Nanobody variants against an EthD domain-containing protein from Sphingomonadaceae

The nanobody covered a largely hydrophobic surface of this EthD domain-containing protein: a methionine-rich helix, the loop following it and a neighbouring strand. All structures and binding outcomes here were computational predictions, not measured results.

Target sequence: MILALNGPTQGDAAEAAFNRWYDETHLPELRAVEGIVSARRFRTLHGNTPYPYFAAYEVETDDLDAFMKTMMTSMGPFPPEFDKANSGNIVAMEITPD

Starting nanobody sequence: QVQLQESGGGLVQAGGSLRLSCAASGRTDRIFAEGWFRQAPGKEREFVAAVLVILGTKYNADSVKGRFTISRDNAKNTVSLQMNSLKPEDTAVYYCAANKFLFGFESNLDYWGQGTQVTVSS

Backbone model:
Amino acid sequence: MILALNGPTQGDAAEAAFNRWYDETHLPELRAVEGIVSARRFRTLHGNTPYPYFAAYEVETDDLDAFMKTMMTSMGPFPPEFDKANSGNIVAMEITPD
Amino acid sequence: QVQLQESGGGLVQAGGSLRLSCAASGRTDRIFAEGWFRQAPGKEREFVAAVLVILGTKYNADSVKGRFTISRDNAKNTVSLQMNSLKPEDTAVYYCAANKFLFGFESNLDYWGQGTQVTVSS
């Protein structure tokens, strides 16, 4: 599981451009990565963190190092509407029993 | 903010070795990946190697594969580049770099050091 916590720079035009890029470019690029089994975006309705959006990527892999290397070497530069200063990532393993 | 400071550069003869180090300070809990880039005179800056801070996944540029090894000491908050079998074409300013993103390390760098000169004489 990967959680990507993020948001746009200030302004309605920046938010619109951020969401278009995310939905039309970023999600398709992530869905093409081997091991990504789902990619979903969420708008924060309430939280005590500064992130107005996040994405959740389900990952299934038998070689975590190879998958992480692909993630590090994939994706082009993020657009100027992506607020790099206010972003976070979580990489986590599921611990729920079967 | 994160500050990065390189050390260990210098003059070495071809076939020799150097070890570069990069100390990170400030809000280092937000760094996801660290790595090294280099820039020779008259050339564009090029990627050398990267490592994930916690998971330890790493990769190198093809031009240095088998010769350079990136490593990280999490207790000391330092990343190192062991450079073996050095060639004159490895002569460059070497920059430590870091980002807060998992994705596209080579394209999405947030923090840079000031650089350290490595000169390899024939």

Numbering is sequential along each chain and follows no antibody scheme. Changes are always in the nanobody, and each variant was built on and compared with the best design so far, called the working design.

The first variant was Ala33Pro + Leu52Val + Tyr59His. Ala33 in CDR1 grazed target Met72, while in CDR2 Leu52 lay against Met68 and Met72, and Tyr59 against Lys69, Met72 and Thr73. The variant was far less likely to bind, by the model, and could not be placed reliably. Smaller side chains may have uncovered the helix, or proline may have distorted CDR1.

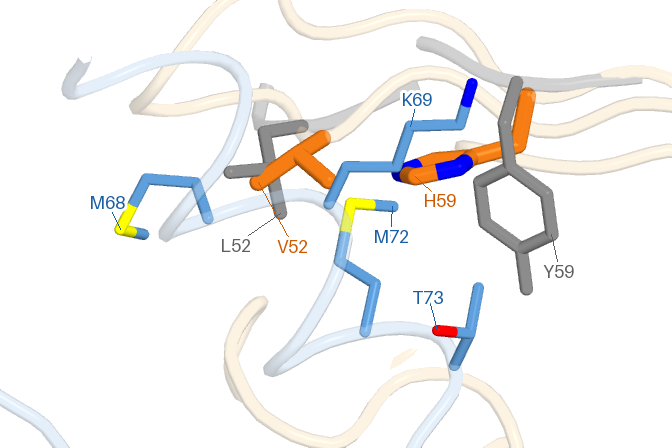
Tyr59His and Leu52Val overlaid on the earlier pose near target Met68, Lys69, Met72 and Thr73, with old side chains gray, new ones orange and target residues blue. These views use one predicted model apiece and draw its polar contacts as dashes; the text follows the consensus of the predictions, so the two can differ.

Leu52Tyr + Leu55Ala replaced two CDR2 leucines that both touched target Met68. The pair was predicted to weaken binding greatly, and no dependable complex emerged. Tyrosine may have crowded the helix, or alanine may have offered Met68 too little cover.

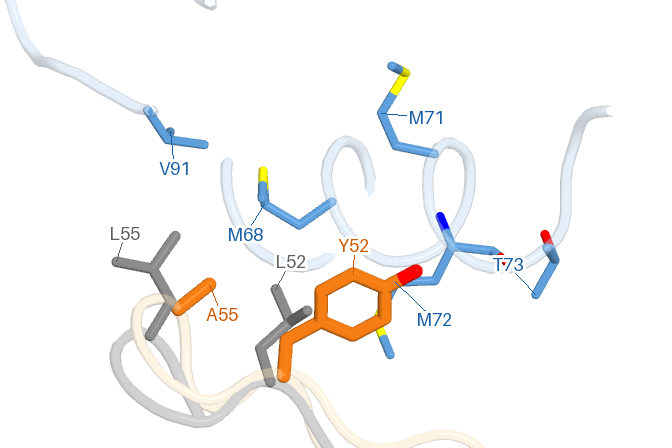
Leu52Tyr and Leu55Ala overlaid on the earlier pose near target Met68, Met71 and Met72.

Leu52Met + Phe103Met changed Leu52 again, along with a CDR3 ring nestled among target Leu30, Tyr57, Met71, Met75 and Phe78. The modelled interface improved, and this became the working design. Met52 kept the leucine's partners, and Met103 kept all the ring's except Tyr57. Nanobody Leu102 gained target Asn89, while Phe32 lost Val91. Flexible methionines may have fitted this greasy surface more easily, though neither change was tried alone.

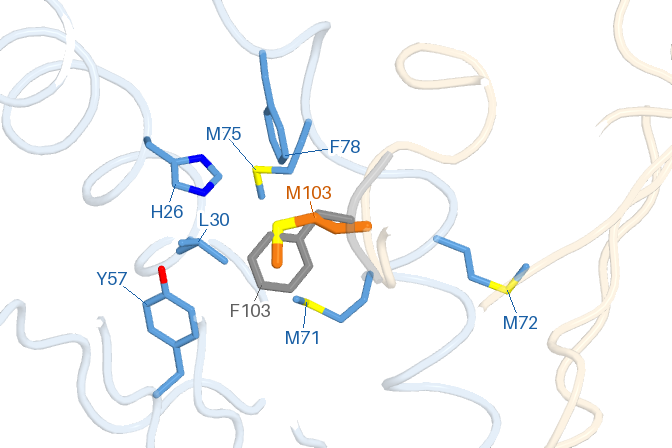
Phe103Met among target Leu30, Tyr57, Met71, Met75 and Phe78.

Next came Phe32Arg + Thr57Asp + Leu102Ile. Phe32 rested on target Asn89, and Leu102 on Ile2, Met68, Asn89 and Val91. Thr57 hydrogen-bonded to Asp65 and touched Met68, Lys69 and Met72. The variant was predicted to bind much worse, its placement uncertain. Repulsion between the new aspartate and target Asp65 was one plausible cause.

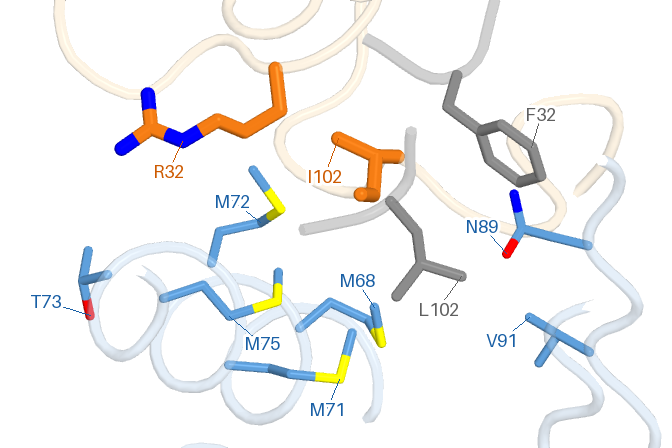
Leu102Ile and Phe32Arg with target Met68, Met71, Asn89 and Val91.

Phe32His + Gly104Ala altered the ring on target Asn89 and a CDR3 glycine that made backbone-to-backbone hydrogen bonds with Met71, Met72 and Ser74. Predicted binding weakened sharply, and the model found no convincing arrangement. So close an approach to the helix end may have left no room for a methyl group, although histidine could also have contributed.

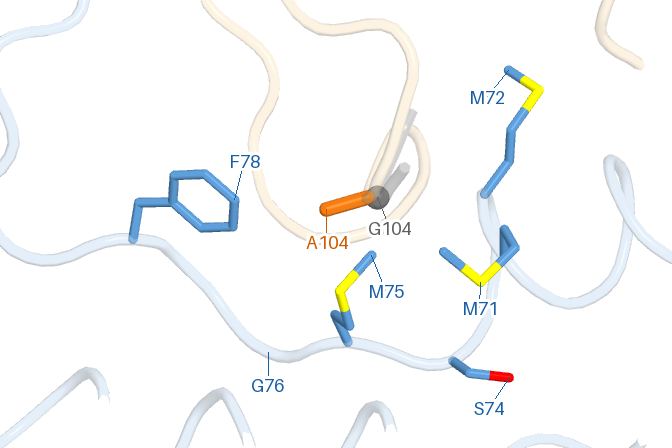
Gly104Ala beside target Met71, Met72 and Ser74.

Leu102Pro replaced the CDR3 leucine spanning target Ile2, Met68, Asn89 and Val91. It was predicted to strengthen binding and was carried forward. Proline kept only Asn89 and Val91, and Gly104 lost its bond to Met72, but Phe32 regained Val91 and nanobody Asp110 formed a salt bridge with target Lys84. Proline restricts the backbone, so it may have held CDR3 in a favourable shape.

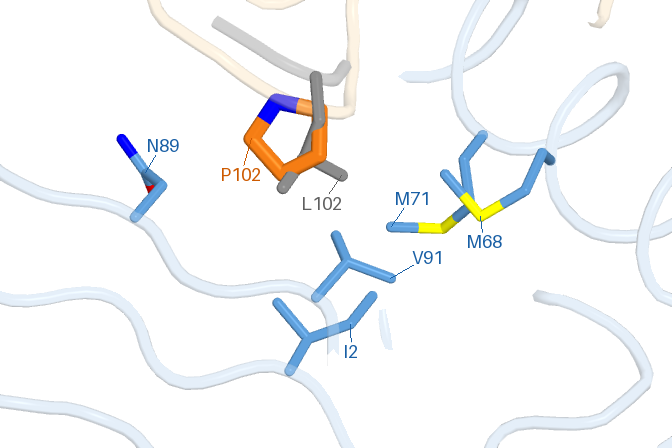
Leu102Pro with target Ile2, Met68, Asn89 and Val91.

Phe101Asp exchanged a CDR3 ring that lay against target Phe78, Phe82 and Lys84. The modelled interface deteriorated severely. Aspartate still touched Phe78 and hydrogen-bonded to Asn89, but lost Phe82 and Lys84. A new polar bond apparently could not compensate for removing a large ring from this aromatic patch.

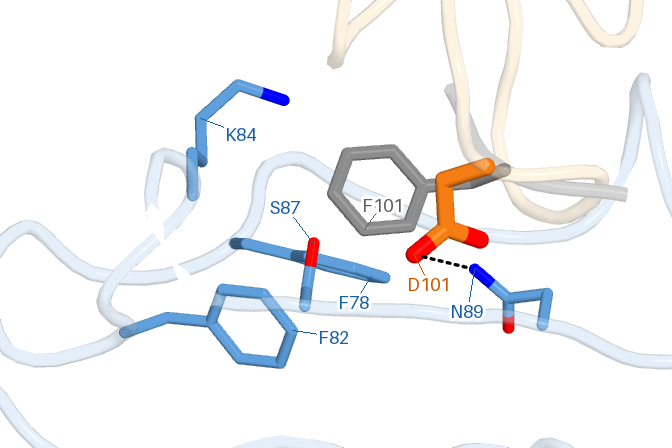
Phe101Asp near target Phe78, Phe82, Lys84 and Asn89.

Thr57Ser + Phe101Leu changed the same ring and the threonine bonded to target Asp65. By the model, binding became far less likely. Ser57 kept the hydrogen bond but lost the packing along the helix. Leu101 reached only Phe78, and nanobody Lys100 lost its backbone bond to Asn89. Hydrophobicity alone seemed insufficient at position 101, though serine may have shared the blame.

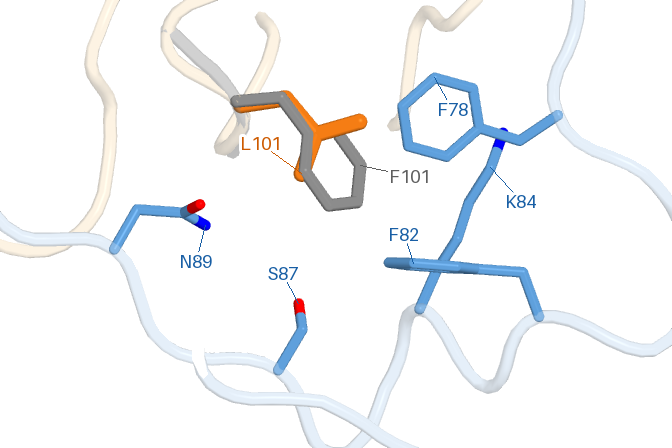
Phe101Leu near target Phe78, Phe82 and Lys84.

In Phe32Leu + Met52Ile, the outgoing ring had touched target Asn89 and Val91, and the methionine Met68 and Met72. This variant was predicted to bind far worse. Leu32 only brushed Asn89. Ile52 kept both methionines, but nanobody Thr57 lost them. Reduced cover of the strand, or a branched side chain shifting CDR2, could have been responsible.

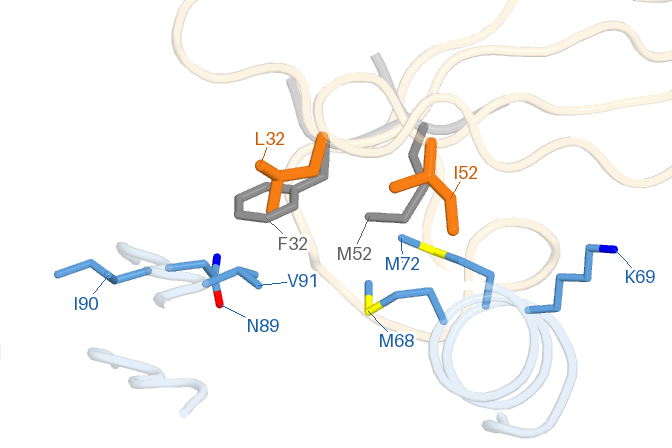
Met52Ile and Phe32Leu with target Met68, Met72, Asn89 and Val91.

Arg30Lys + Leu55Met + Asn108Val touched all three CDRs. Arg30 skimmed target Ser87 and Leu55 contacted Met68. Asn108 lay against Pro77 and Phe78 and hydrogen-bonded to the backbone of Gly76 and Phe78. The combination was predicted to weaken binding heavily and gave no trustworthy pose. Valine's side chain cannot make those hydrogen bonds, which was one possible explanation.

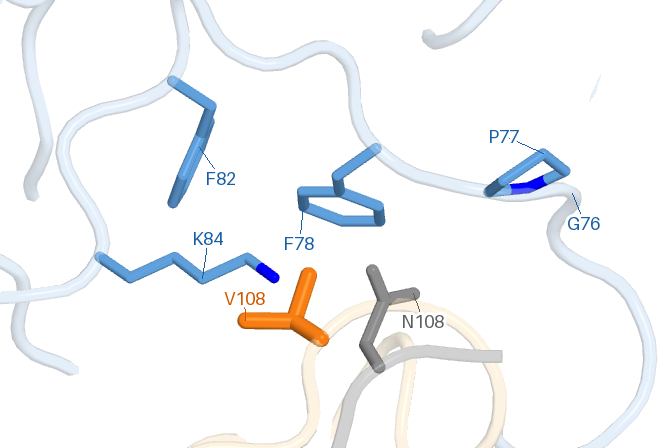
Asn108Val beside target Gly76, Pro77 and Phe78.

Thr57Arg + Tyr59Ser replaced CDR2 residues that together followed the target helix from Asp65 to Thr73. The variant was much less likely to bind, by the model, which could not settle on a placement. Arginine might in principle pair with Asp65, but its bulk and charge near Lys69, or the loss of the tyrosine ring, may have mattered more.

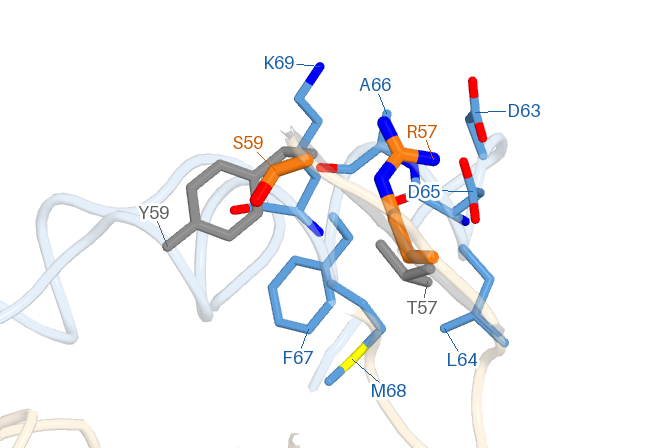
Thr57Arg and Tyr59Ser overlaid on the earlier pose near target Asp65, Met68 and Lys69.

Phe101Val + Met103Phe + Ser107Asp lay wholly in CDR3. Phe101 occupied the aromatic patch, and Met103 sat among target Leu30, Met71, Met75 and Phe78. Ser107 touched Gly76 and Pro77 and bonded to the Met75 backbone. The modelled interface deteriorated greatly. Val101 merely grazed Asn89, Phe103 traded Leu30 and Phe78 for Ile2 and Tyr57, and Asp107 lost the serine's bond. Nanobody Lys100 also lost its bonds to Lys84 and Asn89. Emptying the aromatic patch again seemed costly, though the other changes could have contributed.

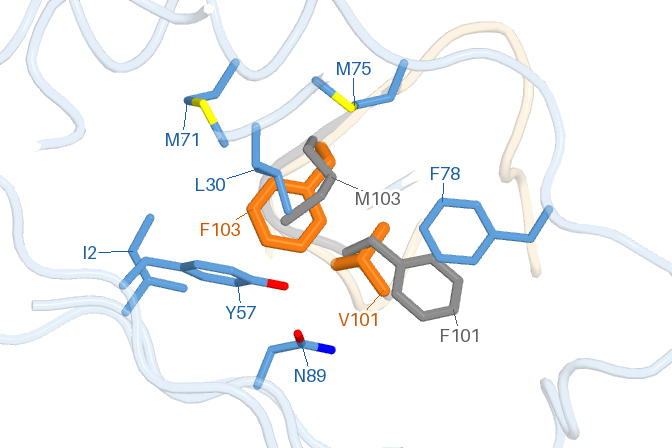
Met103Phe and Phe101Val with target Ile2, Tyr57, Met71, Phe78 and Asn89.

Thr57Val swapped the hydroxyl bonded to target Asp65 for a methyl group. Predicted binding was essentially unchanged, and threonine stayed. Valine touched Asp65, Met68 and Lys69, without the hydrogen bond or the Met72 contact. Since the two residues are similar in shape, fit probably counted for more here than the bond.

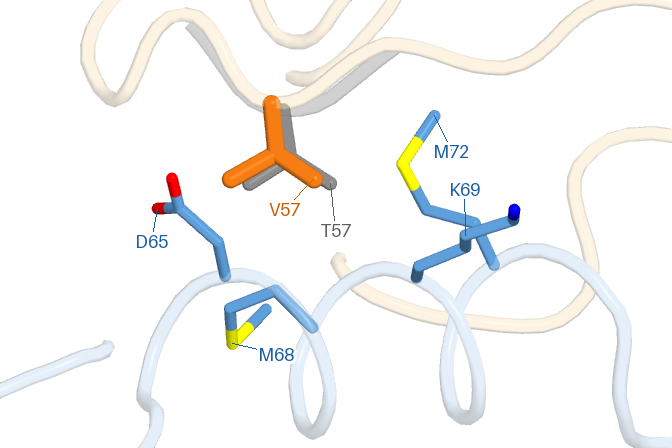
Thr57Val against target Asp65, Met68, Lys69 and Met72.

Thr57Val + Lys100Gln + Pro102Leu combined that swap with changes to Lys100, which bonded to the target's Lys84 backbone and Asn89, and Pro102, which rested on Asn89 and Val91. The variant was predicted to bind worse. Gln100 and Leu102 kept their predecessors' partners, so the contacts explained little. With Thr57Val neutral alone, losing proline's rigidity was a reasonable suspect, though the lysine's charge may also have mattered.

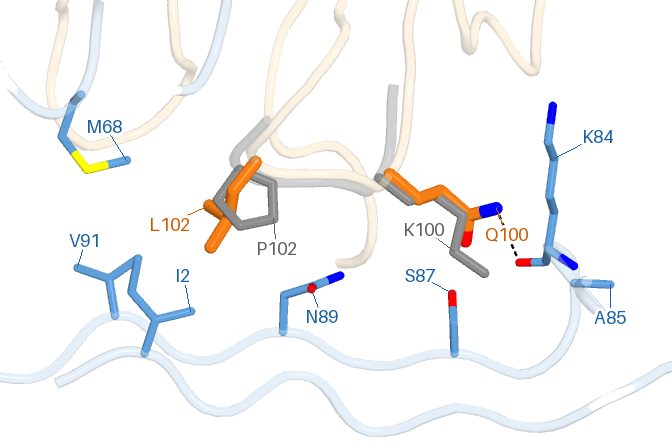
Pro102Leu and Lys100Gln with target Lys84, Asn89 and Val91.

In Glu34Met + Ser107Glu + Leu109Val, neither Glu34 in CDR1 nor Leu109 in CDR3 had a lasting target contact, while Ser107 met target Met75, Gly76 and Pro77. The variant was more likely to bind, by the model, and became the working design. Met34 stayed clear of the target, Val109 brushed Lys84, and Glu107 kept Gly76 and Pro77 but lost the bond to Met75. These contacts did not explain the gain, which may have arisen within the nanobody.

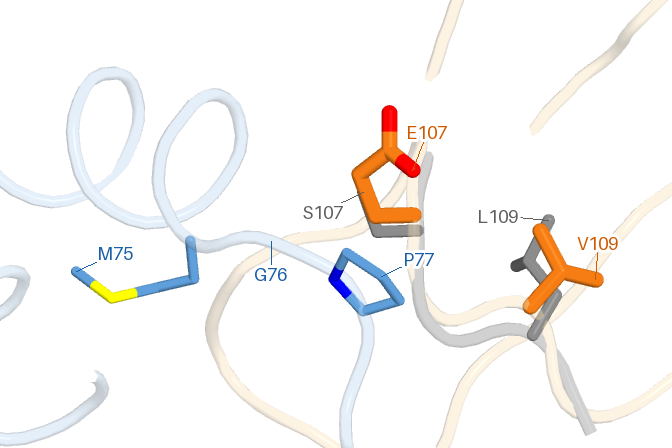
Ser107Glu and Leu109Val, with target Met75, Gly76 and Pro77.

Ala33Val enlarged a CDR1 residue that only just reached target Met72. It made no real difference to predicted binding and was not kept. Valine packed more fully against Met72, but that methionine was already well covered by CDR2, perhaps leaving little to gain.

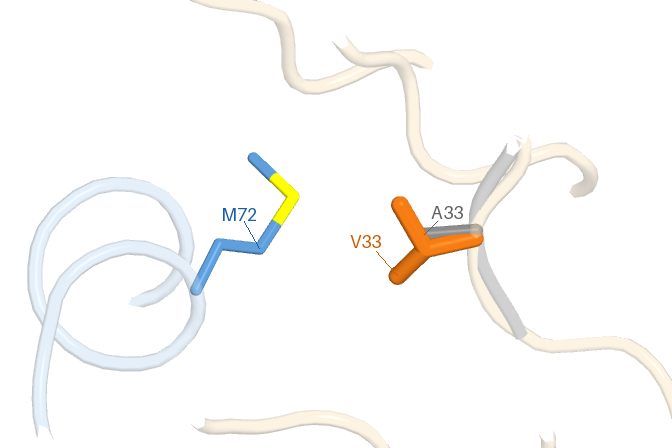
Ala33Val beside target Met72.

The best design overall carried Glu34Met + Leu52Met + Leu102Pro + Phe103Met + Ser107Glu + Leu109Val. It had a confidently modelled interface and was predicted to bind far better than the starting nanobody.

Final nanobody sequence: QVQLQESGGGLVQAGGSLRLSCAASGRTDRIFAMGWFRQAPGKEREFVAAVMVILGTKYNADSVKGRFTISRDNAKNTVSLQMNSLKPEDTAVYYCAANKFPMGFEENVDYWGQGTQVTVSS

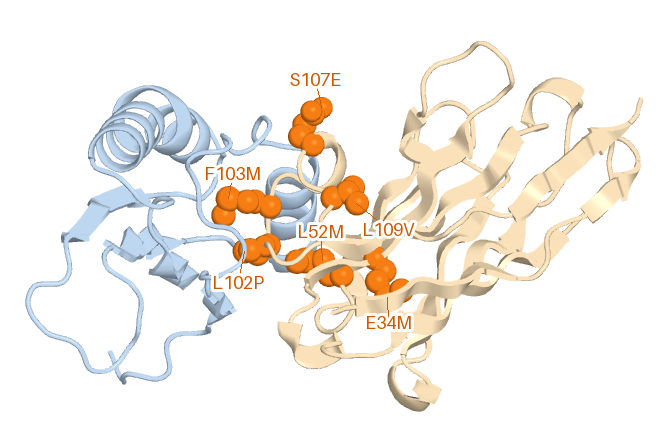
The final complex, with the target pale blue, the nanobody pale orange and side chains that differ from the start as orange spheres.

In CDR3, the predictions favoured a large aromatic ring at 101 against target Phe78 and Phe82, and proline at 102 over Asn89 and Val91. These preferences had the firmest support, from single changes. The best design also had a flexible hydrophobic methionine at 103 among target Leu30, Met71 and Met75, glycine at 104 against the helix end, asparagine at 108 bonding to the loop backbone, and Asp110 paired with target Lys84.

Along the target helix, the predictions favoured hydrophobic cover of Met68 and Met72, supplied by nanobody Met52, Leu55 and Tyr59, with a small branched threonine or valine at 57. Phe32 covered the strand at target Asn89. The clearest thing to avoid was a small or charged residue at 101. Charge at 57, a side chain at 104 and replacement of Phe32, Tyr59 or Asn108 also accompanied large predicted losses, but were tried only in combination with other changes.